Side-chain replacements in a nanobody against AdhR

The target was the bacterial HTH-type transcriptional regulator AdhR: MNYSISQFAQLTGFTIYTLRYYEKEGILKSSRQANNHRYYSEDDIEWVKFITRLKETGMPLKKIKEYAALRNIGTSTSFERMNLLTEHYANLEKQILSLNEHLSNLKLKIQHYQEQLKMNTN

The starting nanobody, numbered sequentially along its chain, was: QLQLVESGGGLVQAGGSLRLSCTASGSVNSMGWFRQGPGKEREFVASISWSSGNTYYVDSVKGRFTISRDNAKNTLYLQMNSLKSEDTAVYYCAALTIYGNYAERHWGKGTRVTVSS

This is the structural model for those sequences.
Amino acid sequence: MNYSISQFAQLTGFTIYTLRYYEKEGILKSSRQANNHRYYSEDDIEWVKFITRLKETGMPLKKIKEYAALRNIGTSTSFERMNLLTEHYANLEKQILSLNEHLSNLKLKIQHYQEQLKMNTN
Amino acid sequence: QLQLVESGGGLVQAGGSLRLSCTASGSVNSMGWFRQGPGKEREFVASISWSSGNTYYVDSVKGRFTISRDNAKNTLYLQMNSLKSEDTAVYYCAALTIYGNYAERHWGKGTRVTVSS
């Protein structure tokens, strides 16, 4: 199924402005029909969803661009792309551990005030 | 222009060993080996990151092949042990260069490895 930029924006949830920015930065490539109109494929939808997950989990734009450049070469760069994702995974693990520690400390503080309120009898 | 020069291919009996070499003429981000058997498409064998030394191997060669690098000589090696007839192929050195937001894949001319029974 081929999609116009408007249809693609609707399906992915991005603004047309954001999609054109991704094209300018080399993150997204459009194809051209015989009438020189842009179109996008089902594979482009999955690609943008994947990039969005990387961005939302904190991968720097510079690394996302590097990943896209490697993908554009083809399957011969699978090792290098795997290395980028492995690094990102390790960074996410560190963030998860840090957030869990903060959550635990917050829970203890809430419990402190709960005990304080119980002692307020009389 | 980046140049890749392979050597070390040849005829070897099953169970034998060969060591492939590839020297790059300039800076690279990673290097690796691909191979193409008779009537088959080119397939990944092993790669190494030039800065970190991290390696990865296709399952069929794990435990038998060892990829390594010598940064001072700008040279990639593939030590191939316990060779099987299935390993018969032209082996291609591959390099990756990254410049800013651009990446380029470079290929050597290949070196032939023939494993006889």

The structures and binding effects described here may be plausible, but all were computed and none was measured.

The first candidate carried T55→F, at the end of the nanobody's second binding loop, CDR2. Its predicted affinity was far higher than that of the starting design, which could not be placed on the target with confidence. The new F55 only grazed target F79. An aromatic ring may suit that nonpolar neighborhood better than threonine, but so light a contact did not explain so large a gain. This candidate became the running best.

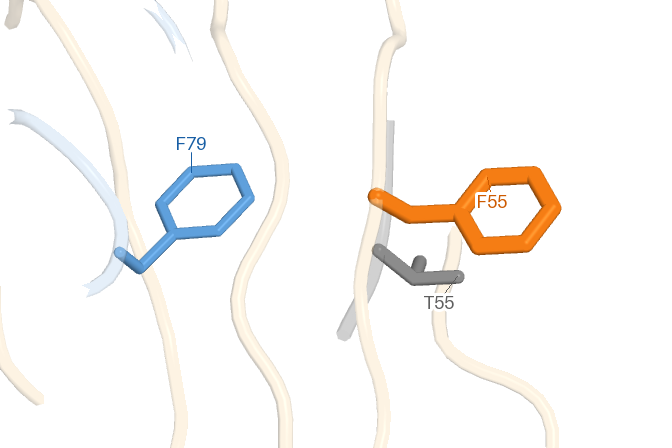
T55→F beside target F79, with the old side chain gray, the new one orange and the target's residues blue. Throughout, dashed lines are the polar contacts of just the one model drawn; only those that persist from model to model count as bonds in the text.

The next candidate combined L96→D and E104→R in the third loop, CDR3, and was predicted to bind far more weakly. Binder L96 had rested against target L70 and E80, while binder E104 had only brushed target I73. Afterward, no reliable binding arrangement emerged. Aspartate plausibly removed nonpolar packing and brought a repelling charge near E80, although the two replacements were not tested separately. Neither was kept.

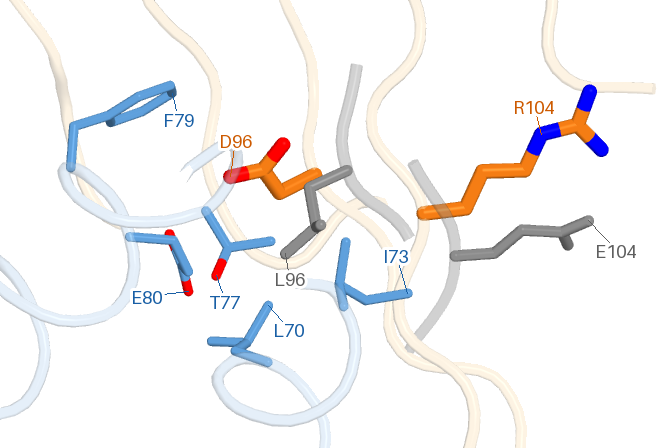
L96→D and E104→R with target L70, I73, T77, F79 and E80.

Pairing S52→H in CDR2 with R105→Y in CDR3 made predicted affinity far lower. Binder S52 had made no consistent contact, but R105 had formed a salt bridge with target E80 and a hydrogen bond to the backbone of target S76. The candidate had no dependable placement and was dropped. Tyrosine lacks arginine's positive charge, so losing the salt bridge was a likely contributor.

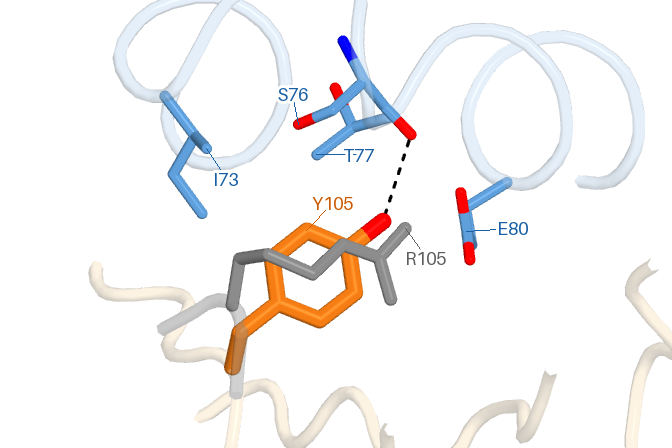
R105→Y with target I73, S76, T77 and E80.

The CDR2 replacement N54→D was predicted to weaken binding. Asparagine had hydrogen-bonded to target N83, whereas aspartate merely skimmed target F79. The two side chains have similar shapes, but aspartate is charged and lacks the amide's hydrogen-bond donor, which may have made it a poorer partner. The running best retained N54.

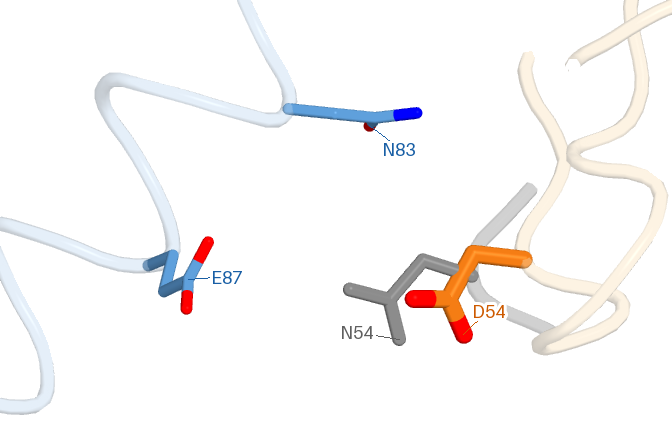
N54→D near target N83 and E87.

With S49→M in CDR2 and L96→V in CDR3, the nanobody was predicted to bind more tightly. Serine had scarcely reached target F79 and N83, and the longer methionine lay against both. Valine kept leucine's contact with target E80 but gave up target L70, which binder I98 and A103 now met instead. Better filling near F79 or a resettling of CDR3 could have accounted for the gain. Both replacements joined F55 in the running best.

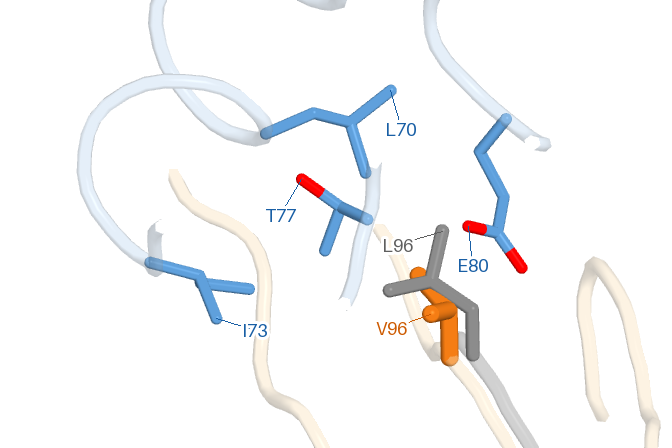
L96→V with target L70, I73, T77 and E80.

A candidate bearing A103→I and R105→T, both in CDR3, was far inferior by the score. Binder A103 had fitted against target A69 and L70, and binder R105 had lain along target I73 while bonding to S76 and E80. The altered nanobody could not be positioned reliably. Isoleucine may have crowded a space suited to alanine, and short, neutral threonine could hardly reproduce arginine's interactions. The pair was discarded.

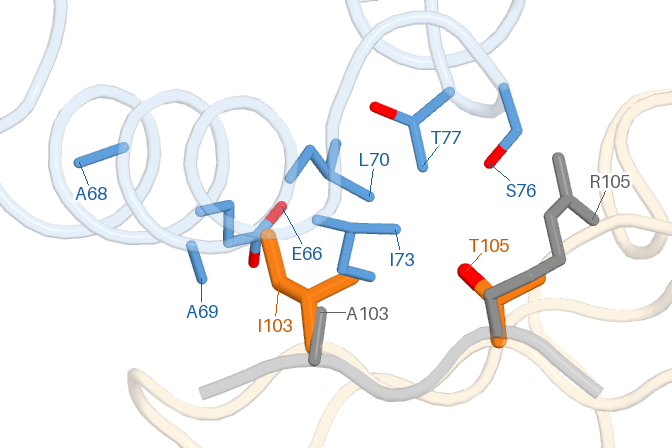
A103→I and R105→T laid onto the earlier design's pose, near target A69, L70, I73 and S76.

Next came Y56→R, just beyond CDR2, together with V96→H. Predicted affinity was far lower. Binder Y56 had covered target F79 and M82, and V96 had sat against target E80, but the new complex was too uncertain to assign contacts. Each replacement put a more polar side chain at a packing position, so either could have been responsible. The running best stood.

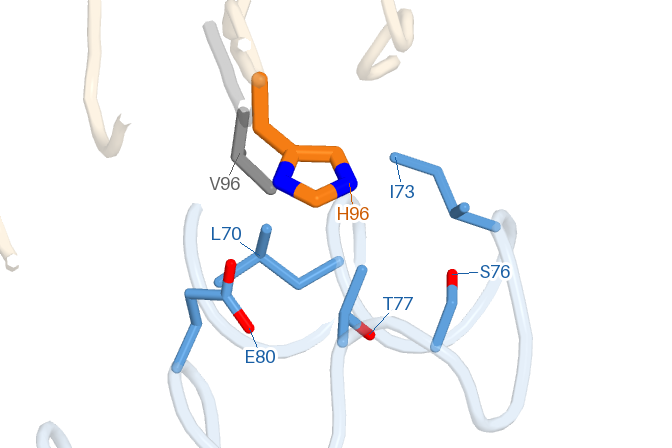
V96→H with target L70, I73, S76, T77 and E80.

The combination of I48→Y, at the start of CDR2, and R105→S was predicted to weaken binding greatly. Binder residue 48 only grazed target F79 in either form. Serine still met target I73, but arginine's bonds to target S76 and E80 were gone. The nanobody also shifted, separating its V96 from target E80 and its A103 from target L70. Neither replacement was retained. Every candidate lacking R105 had fared much worse, suggesting an anchoring role, though each had also carried a second replacement.

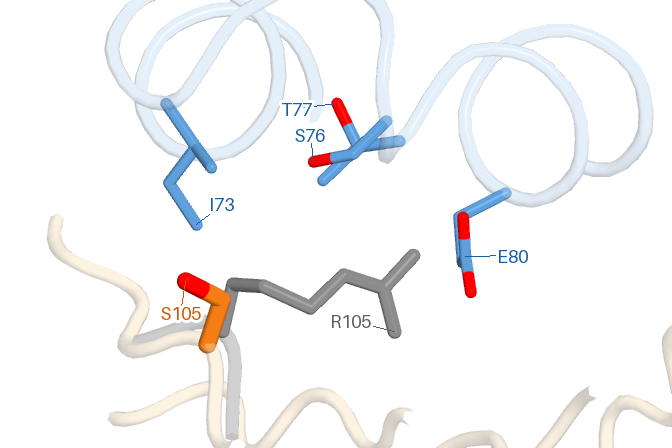
R105→S with target I73, S76, T77 and E80.

In CDR3, N101→G left predicted affinity about the same. Asparagine had made glancing contact with target K24, E25 and A69, and glycine kept only the touch on A69. The side chain apparently contributed little, but removing it offered no advantage, so N101 stayed.

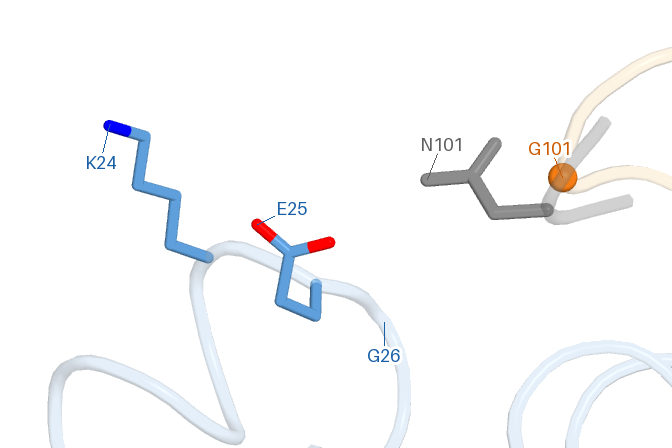
N101→G near target K24, E25 and G26.

The neighboring replacement Y102→E was roughly level with the running best by the score. Both side chains just brushed target A69. Tolerance of such different chemistry suggested a position at the fringe of the interface. Tyrosine was retained.

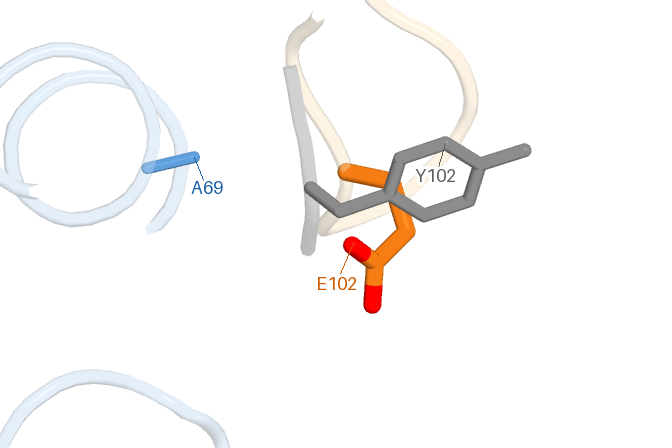
Y102→E beside target A69.

A candidate with N101→H was predicted to bind about as tightly as the running best. Histidine rested against target K65 in place of asparagine's faint contacts with K24, E25 and A69. A new contact thus did not guarantee a gain, and the replacement was not carried forward.

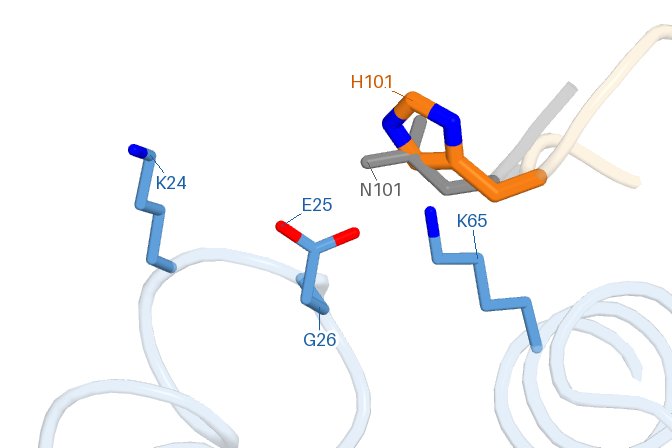
N101→H with target K24, E25, G26 and K65.

Predicted affinity after I48→L was essentially unchanged. Leucine, like isoleucine, hardly reached target F79, consistent with a conservative exchange at a marginal contact. Binder A103 lost its packing against target L70 without evident cost. The running best kept I48.

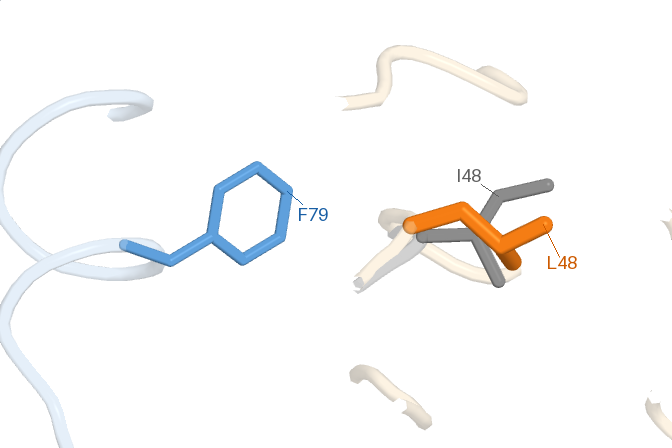
I48→L beside target F79.

The replacement Y56→W was predicted neither to strengthen nor to weaken binding appreciably. Tryptophan lay against target F79 and M82 just as tyrosine had. Either aromatic side chain seemed sufficient for this nonpolar patch, and Y56 remained.

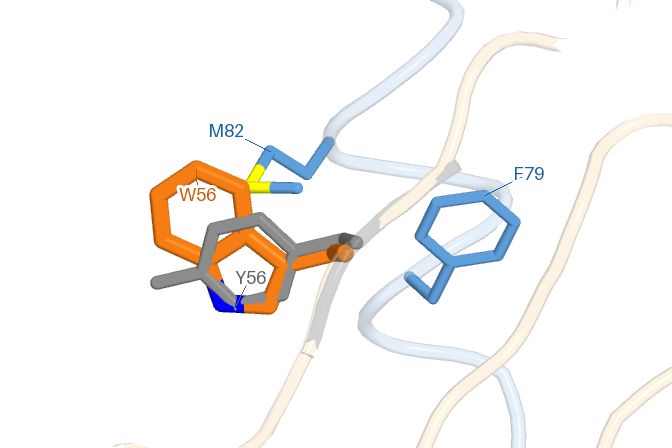
Y56→W with target F79 and M82.

Together, M49→E and F55→Y gave a lower predicted affinity. Glutamate still lay against target F79 and N83, and residue 55 still skimmed F79, but binder N54 lost its hydrogen bond to target N83. That bond had also vanished with N54→D, which hinted at its value. A charge beside the F79 ring may have been costly too, although an effect of the tyrosine could not be excluded. Both replacements were set aside.

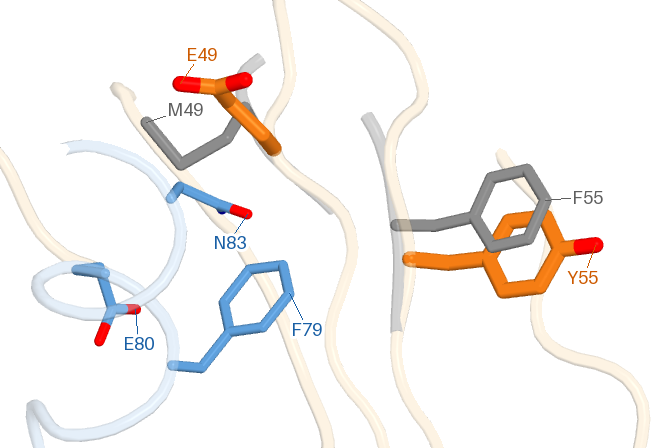
M49→E and F55→Y with target F79, E80 and N83.

In the first loop, CDR1, N29→Y was predicted to strengthen binding. Asparagine had made no lasting contact with the target. Tyrosine reached target E66, L70 and E80 and hydrogen-bonded to E66, while binder A103 gained contact with target I73. A large ring with a polar tip probably suited this mixture of nonpolar and acidic surface. The candidate became the running best.

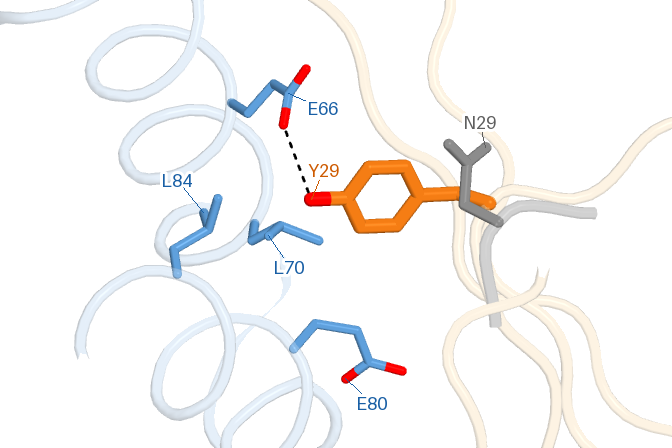
N29→Y with target E66, L70, E80 and L84.

Adding I98→H in CDR3 produced a candidate that was inferior by the score. Isoleucine had pressed against target E66 and L70. Histidine kept only E66, and binder A103 lost contact with target I73. The flat, polar ring apparently fitted this nonpolar stretch of helix less well than the branched hydrocarbon, and I98 was retained.

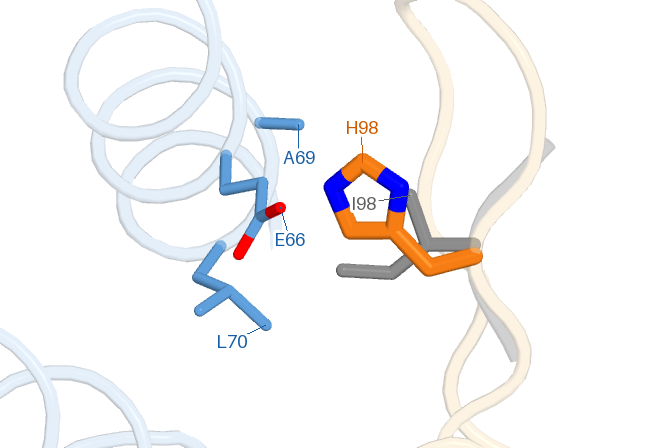
I98→H with target E66, A69 and L70.

The best design overall carried N29→Y, S49→M, T55→F and L96→V: QLQLVESGGGLVQAGGSLRLSCTASGSVYSMGWFRQGPGKEREFVASIMWSSGNFYYVDSVKGRFTISRDNAKNTLYLQMNSLKSEDTAVYYCAAVTIYGNYAERHWGKGTRVTVSS

It was predicted to bind far more tightly than the starting nanobody, with an interface modelled at moderate confidence.

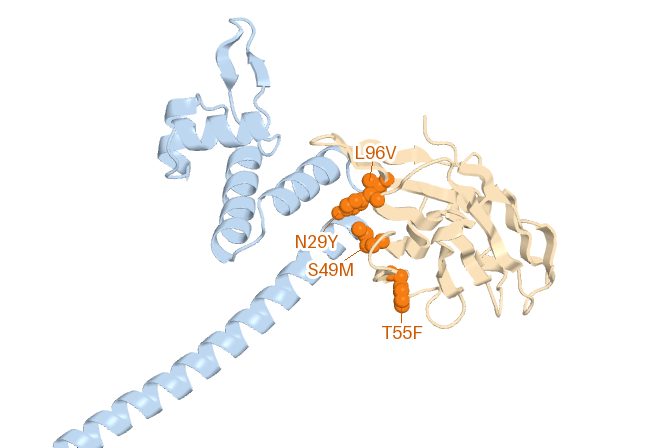
The whole final complex, with the target pale blue, the binder pale orange and the side chains that differ from the start as orange spheres.

The predictions favored a binder that surrounded target E80 and covered the nonpolar helical surfaces nearby. Binder R105 supplied a long, positive side chain for E80 and hydrogen bonds to target S76, while binder S30 hydrogen-bonded to E80 and V96 packed beside it. Target F79 was covered by binder F44, S47, methionine at 49 and an aromatic residue at 56. Phenylalanine was favored over threonine at binder position 55, and a neutral amide at 54 partnered target N83. Along target E66, L70 and I73, the favored binder residues were tyrosine at 29, nonpolar isoleucine at 98 and, less certainly, small alanine at 103. Binder positions 101 and 102 tolerated change. The predictions argued against aspartate at 54 and histidine at 98 and, on the evidence of paired replacements only, against removing R105, placing a charge at 49 or 56, or making position 96 polar.